An arginine projecting from a helix of the target, a MerR family transcriptional regulator from Actinomycetes, is the most distinctive residue of the site examined here. Residues from two helices and a loop of a 75-residue minibinder gather around it. All structures and outcomes described below are model predictions, and none comes from an experiment.

Target sequence: MRIGELARLTGVSVRLLRYYEEQGLLTSRRAGGGHRHYTADAVATVARIRALLAAGLPTKVIRDVLPCAVGDGPEVDACVQDLLRRQLRDLDARIAELQAARASLGDLLDASERASAAMRTPA

Starting binder sequence: GPRAEAEATVDRLLRTGMTEDQIHDQFMYWYYTNIVDDPDEDDDEDEVDRRDRALTAMGERLFRELYDELLPLHQ

That arginine is R15. The binder's second helix lies across target L16 and Y19 and extends to P58, T59 and K60. The following loop meets target S13, V14 and R15, and the third helix faces target R18, R30 and R36. Each mutant is compared with the parent sequence, meaning the best design up to that point, and every change is made in the binder.

## M18L

M18L replaces a loop methionine that only grazes target R94. Computed binding is essentially unchanged, and the parent sequence stays. Leucine makes the same marginal contact, which suggests that neither hydrophobic side chain contributes much at this edge of the site.

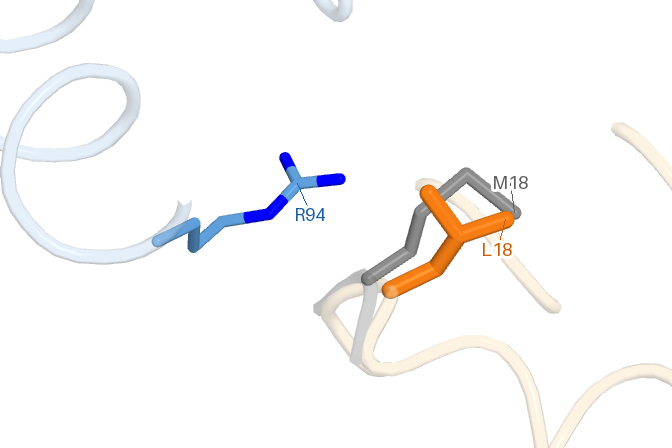
M18L beside target R94, with the old side chain in gray, the new one in orange and target residues in blue. Here and below, any dashes link polar atoms that lie close in one sampled model; some don't hold up in repeat predictions, and the text doesn't count them.

## D38S

Binder D38 rests against target S13 and V14 and hydrogen bonds to the backbone of V14 and R15. With D38S in this loop, the modelled interaction is about as strong as before, and the change is not kept. Serine merely brushes target R15, and binder E45 and D49 also lose contacts. A new hydrogen bond from binder Q26 to the backbone of target L53 may partly compensate.

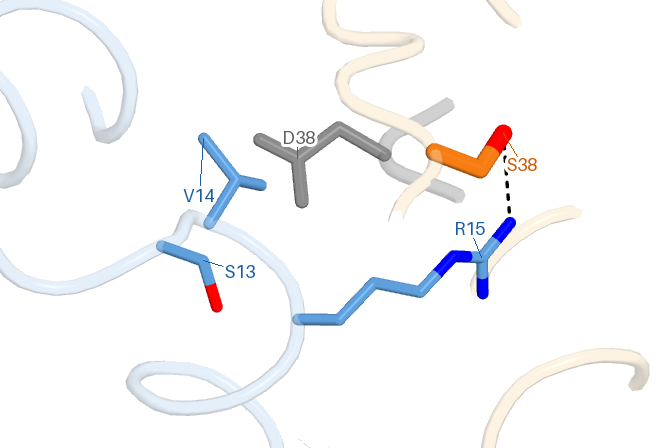
D38S with target S13, V14 and R15.

## D52Q

D52Q removes a charge from the third helix, where aspartate forms salt bridges with target R15 and R18. The mutant is a far better predicted binder and becomes the parent sequence.

Glutamine still lies against target R18 and now hydrogen bonds to both the side chain and the backbone of R15. The backbone of binder V48 also gains a hydrogen bond to that arginine, although binder E45, D46 and T56 lose contacts. Glutamine is longer than aspartate and can donate hydrogen bonds as well as accept them, so it probably secures target R15 in a way that charge alone does not.

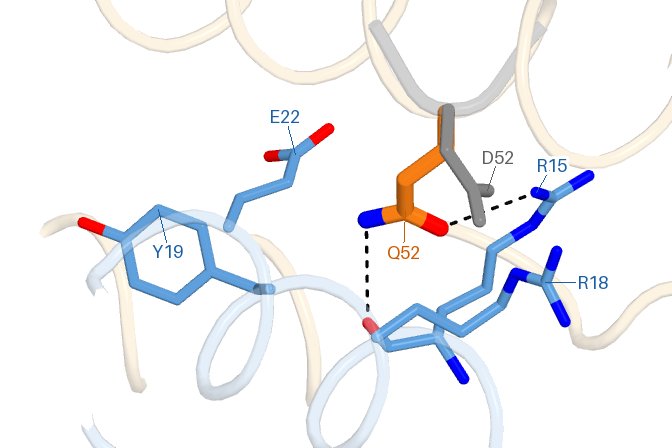
D52Q among target R15, R18, Y19 and E22.

## D25Q

In the second helix, D25Q lengthens a residue that touches target P58 and T59 and hydrogen bonds to the side chain and backbone of T59. Computed binding goes down, so aspartate stays. Glutamine reaches target L53 and still bonds to the T59 side chain, but the backbone bond disappears, as does the salt bridge from binder D21 to target K60. The longer side chain may fit poorly so near the target's main chain.

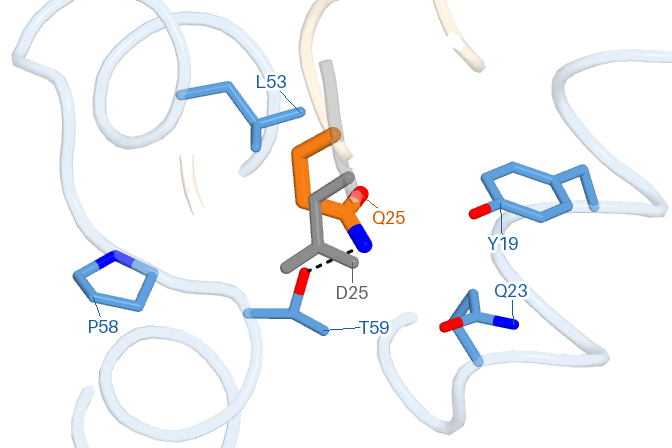
D25Q with target Y19, L53, P58 and T59.

## D49E

Binder D49, in the third helix, pairs with target R18, R30 and R36. Extending it with D49E is computed to be neutral, and the change is set aside. Glutamate keeps the salt bridges to R30 and R36 and leans on the latter, but loses R18. These flexible arginines seem able to accommodate an acid of either length.

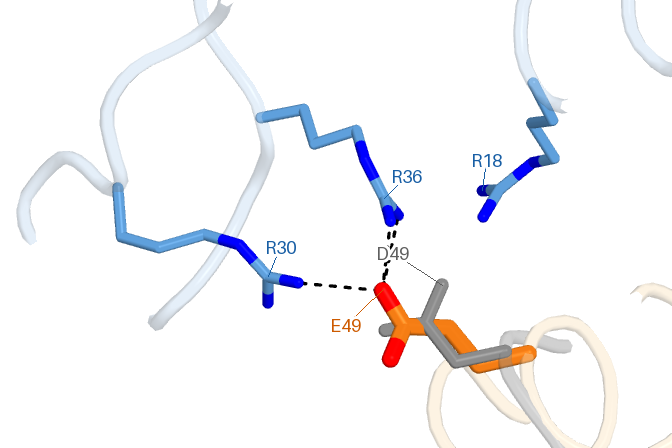
D49E facing target R18, R30 and R36.

## Y32F

Y32F takes the hydroxyl off a second-helix ring that sits against target R15, L16 and Y19. The change is predicted to improve binding and joins D52Q in the parent sequence. Phenylalanine keeps the same neighbours, and its backbone gains a hydrogen bond to target S13. A plausible reading is that the ring supplies the useful packing and settles more easily without a polar group to accommodate.

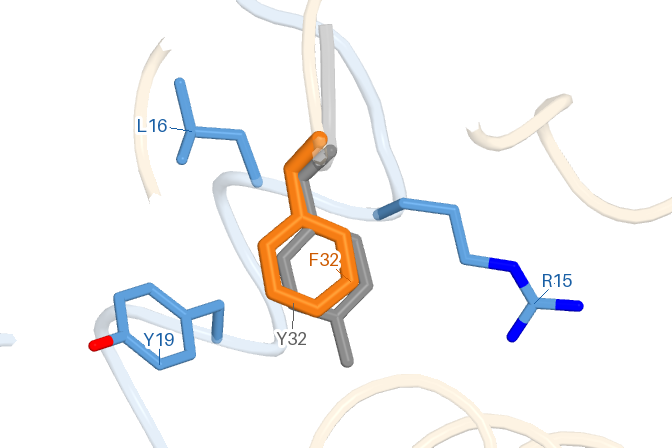
Y32F against target R15, L16 and Y19.

## D21E

Binder D21, in the second helix, contacts target P58 and forms a salt bridge with K60. D21E leaves computed binding about level and is not carried forward. Glutamate preserves both interactions and adds some packing against the lysine, apparently too little to matter.

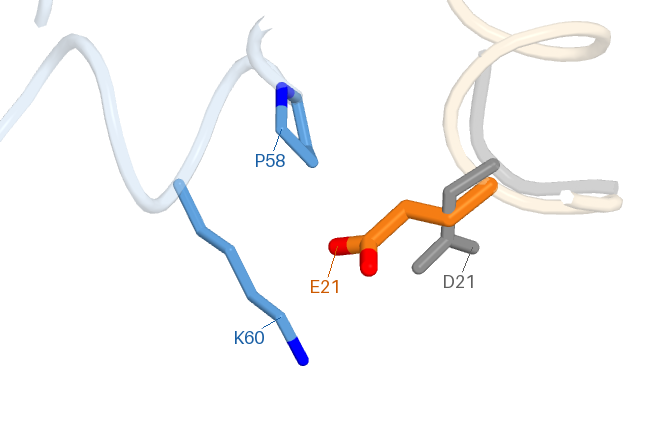
D21E beside target P58 and K60.

## G17D

G17D puts an acid on a loop position that has no persistent target contact in the current parent sequence. The mutant is neither a better nor a poorer predicted binder, and glycine remains. Aspartate only skims target R94, so the opposite charges probably meet too loosely to help.

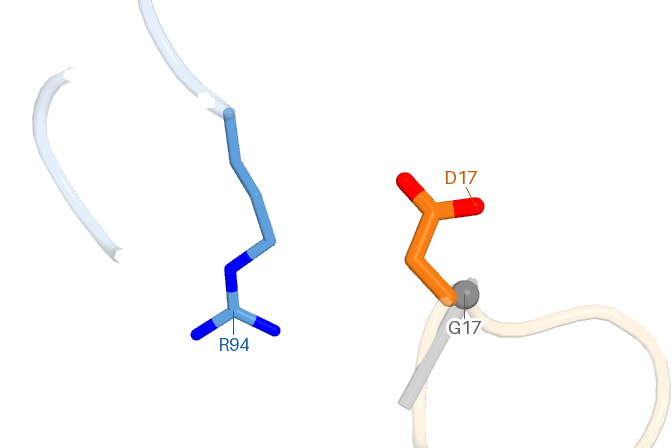
G17D near target R94.

## P39E

The loop proline replaced in P39E lies against target V14 and R15. The modelled interaction holds steady, leaving the parent sequence as it is. Glutamate forms a salt bridge with R15 but gives up V14, and the backbone of binder D37 loses its hydrogen bond to target R15. Contacts along the third helix also shift, and the gains and losses may cancel.

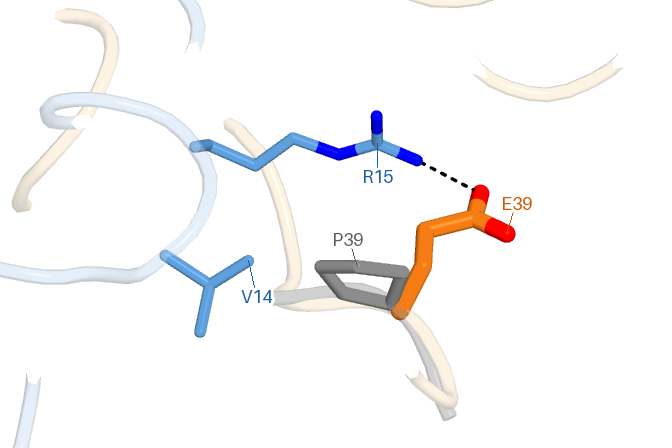
P39E with target V14 and R15.

## F32S

F32S removes the binder ring that covers target R15, L16 and Y19. This is computed to be unfavorable, and phenylalanine is retained. Serine touches only L16, and the backbone hydrogen bond to target S13 is gone. Together with Y32F, the result suggests that this patch calls for a broad nonpolar surface, which a small polar residue cannot supply.

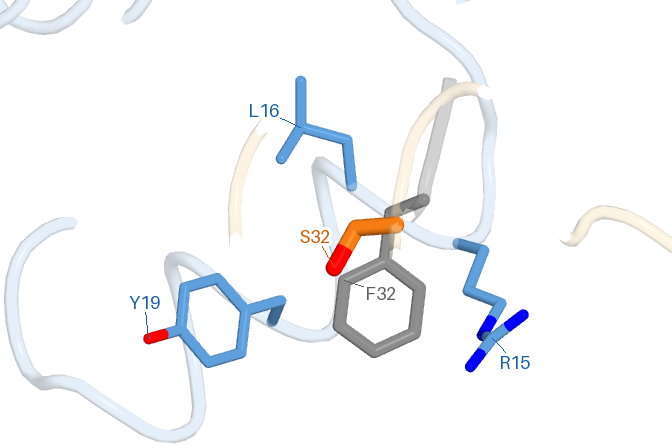
F32S against target R15, L16 and Y19.

## M18L on D52Q/Y32F

M18L recurs in the updated parent sequence, where methionine still makes only glancing contact with target R94. Again there is no appreciable change in predicted binding, and methionine stays. Leucine is just as peripheral, and a salt bridge that appears between binder E41 and target R8 brings no evident benefit.

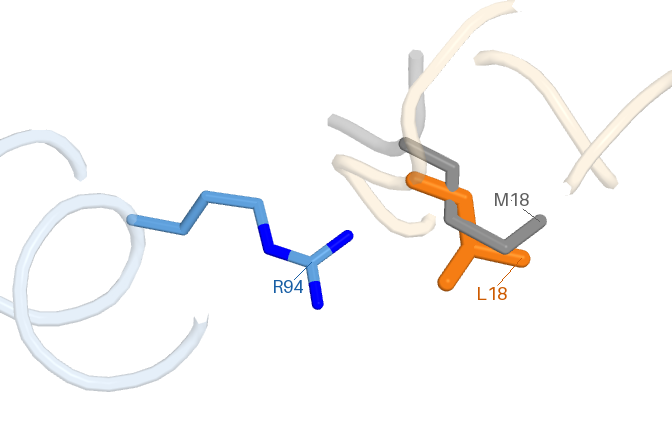
M18L next to target R94.

## L55Y

Binder L55 flanks target R15 from the third helix, and L55Y makes it aromatic. The mutant is a comparable predicted binder and is not adopted. Tyrosine lies against the same arginine, while binder Y29 gains a hydrogen bond to target R50. Leucine may already provide all the packing that is useful here.

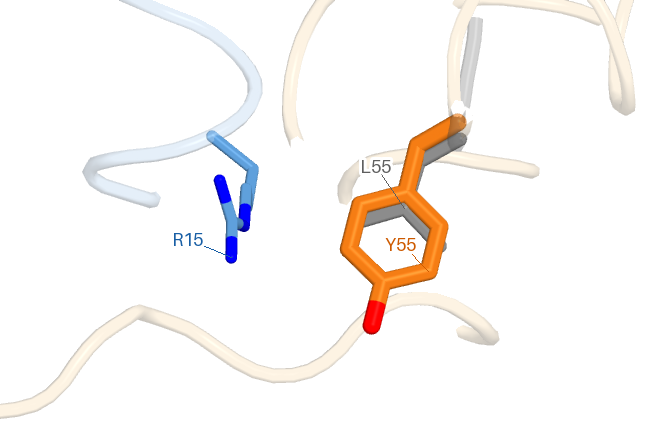
L55Y alongside target R15.

## E45Q

E45Q neutralizes a third-helix glutamate that forms salt bridges with target R18 and R36, touches H35 and hydrogen bonds to the R36 backbone. Computed binding hardly moves, and the parent sequence stands. Glutamine is left resting on target G34 and H35 without those polar interactions. The salt bridges may be worth less than they appear, as often happens when water competes for charged groups.

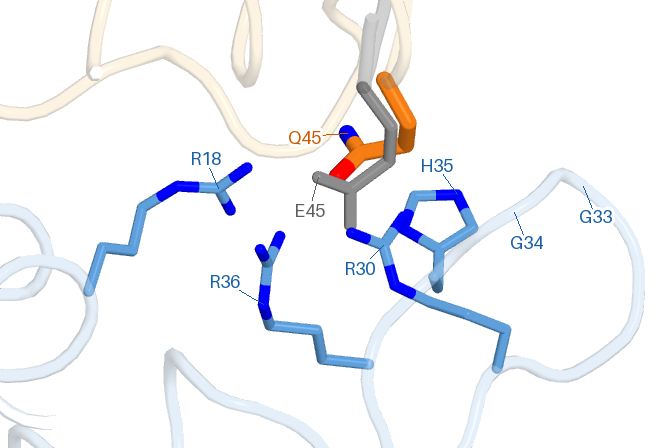
E45Q with target R18, G34, H35 and R36.

## D25S

D25S shortens the binder aspartate that, in this parent sequence, touches target T59 and hydrogen bonds to its backbone. The modelled interaction gets stronger, and the change is carried forward with D52Q/Y32F. Serine keeps the backbone bond and fits against target P58, which binder Q22 now also touches. Given the result with glutamine, a small hydrogen-bonding side chain probably lets the helix sit more snugly here.

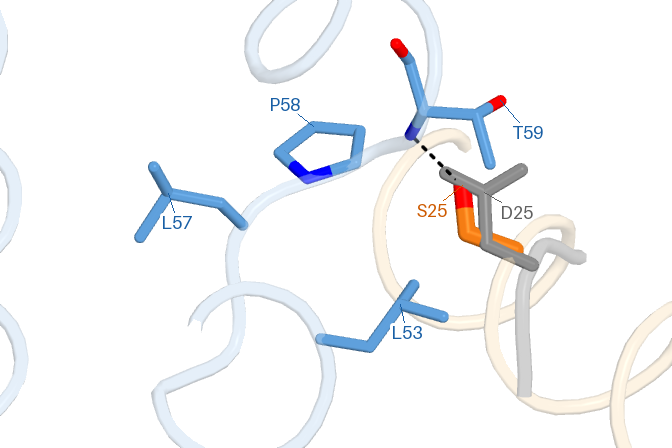
D25S with target L53, L57, P58 and T59.

## I35L

I35L alters a second-helix residue that has no lasting contact with the target. It has no clear effect on predicted binding, so isoleucine is kept. Leucine likewise stays off the target, which may explain the result, although binder E45 picks up contacts with target H35, and binder Q52 with target R15.

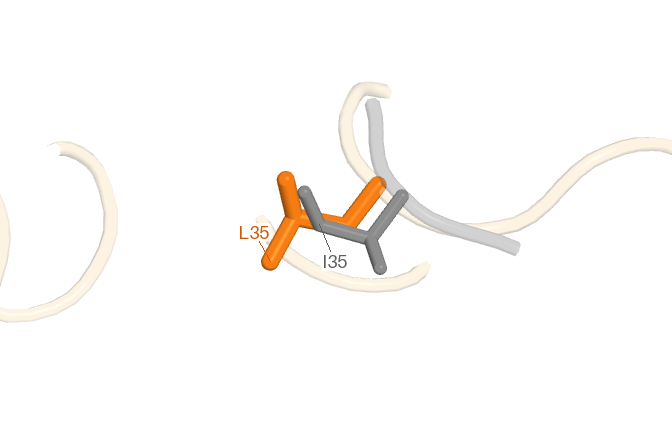
I35L, with no target residue near enough to be drawn.

## S25F

S25F places a large ring where serine touches target P58 and hydrogen bonds to the T59 backbone. Computed binding goes down sharply, and serine remains in the parent sequence.

Phenylalanine reaches target Y19, Y20, L25, L53 and T59, but the serine's backbone bond is lost. Binder D21 takes up a bond to that backbone while losing its salt bridge to target K60, and binder Q22 leaves target P58. The ring's bulk probably displaces this end of the helix, at a cost that its new hydrophobic contacts do not repay.

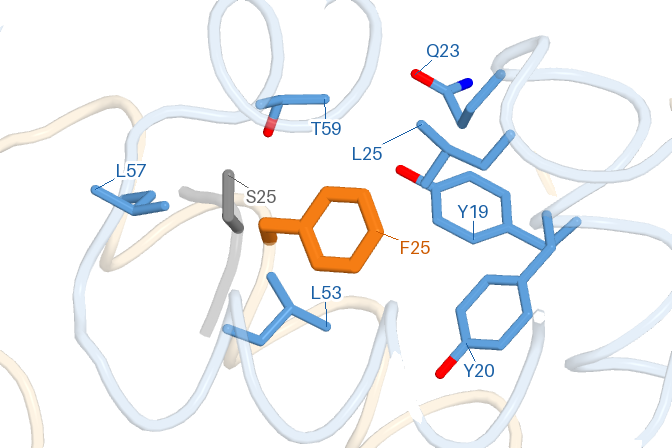
S25F among target Y19, Y20, L25, L53 and T59.

## D21E on D52Q/Y32F/D25S

D21E now acts on an aspartate that lies against target P58 and K60 and pairs with the lysine's charge. The change is computed to be neutral once more and is not retained. This time glutamate touches only P58, which implies that the salt bridge is dispensable and that its loss alone is unlikely to explain D25Q or S25F.

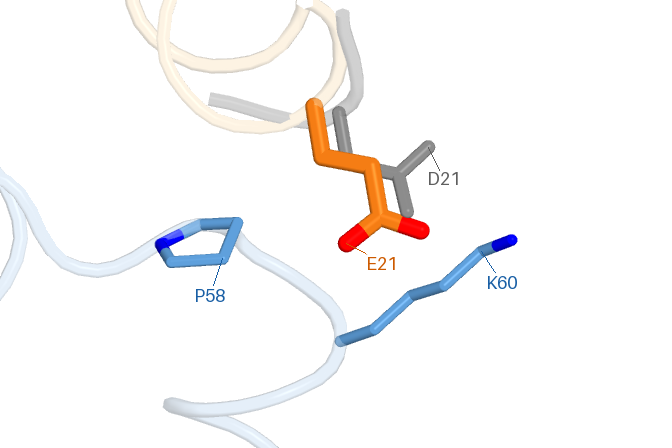
D21E with target P58 and K60.

## E45D

E45D shortens the binder acid that bridges to target R18 and R36. Predicted binding stays much the same, and glutamate is kept. Aspartate forms neither salt bridge and instead hydrogen bonds to the R36 backbone. As with E45Q, these ion pairs seem to add little.

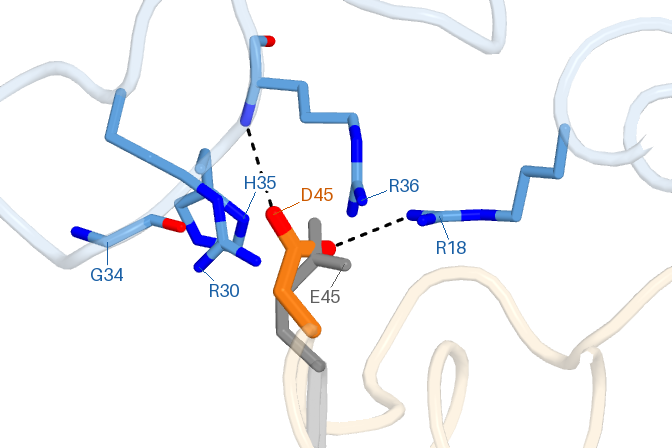
E45D near target R18, R30, G34, H35 and R36.

## E45W

E45W exchanges the same glutamate, the partner of target R18 and R36, for a bulky aromatic residue. The modelled interaction is neither clearly stronger nor weaker, and the parent sequence is unchanged. Tryptophan lies against target I3 and V14, while binder D37 loses its bond to target R15 and binder V48 its contact with target R18. The position appears to have room for very different side chains.

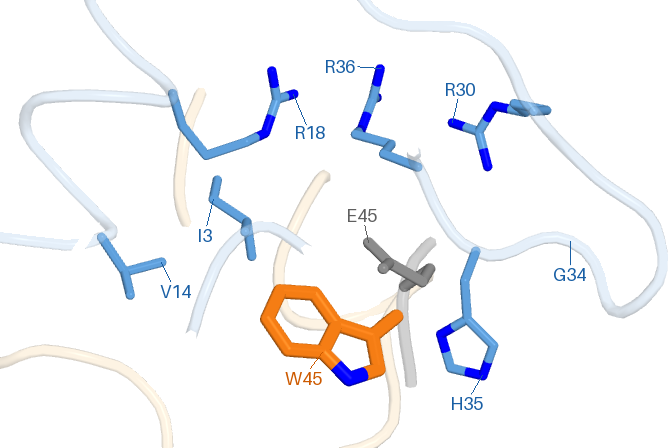
E45W with target I3, V14, R18 and R36.

## What the predictions favor

The best design overall is D25S/Y32F/D52Q, a far better predicted binder than the starting sequence.

Final binder sequence: GPRAEAEATVDRLLRTGMTEDQIHSQFMYWYFTNIVDDPDEDDDEDEVDRRQRALTAMGERLFRELYDELLPLHQ

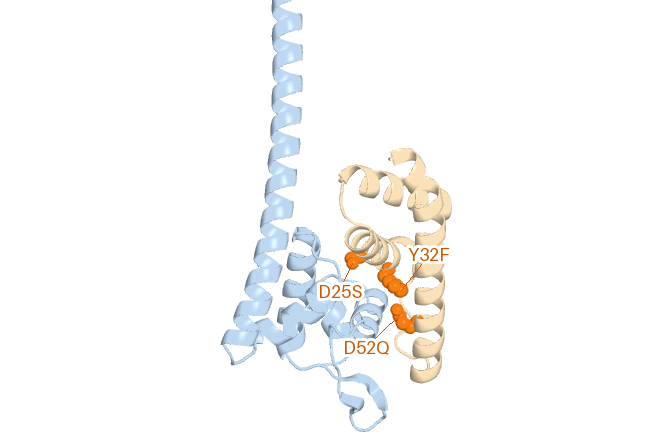
The whole final complex, with the target in pale blue, the binder in pale orange and the side chains of D25S/Y32F/D52Q as orange spheres.

The predictions favor an interface organized around target R15. At binder position 52 they strongly prefer glutamine, which bonds to both the side chain and the backbone of that arginine, over a short acid. At position 32 they favor a nonpolar aromatic ring across target R15, L16 and Y19. At position 25 they favor a small side chain able to hydrogen bond to the backbone of target T59. Binder Q22, Q26, M28, Y29, V36, D37, V48 and T56 supply surrounding contacts, but no mutant tests their importance.

The changes to avoid are added length or bulk at binder position 25 and loss of the ring at position 32, which are predicted to impair binding. The acids at positions 21, 38, 45 and 49 tolerate the replacements examined, and extra acids at 17 or 39 bring no computed gain. Although the site is rich in arginine, the predictions reward close fit and well-placed hydrogen bonds more than additional negative charge.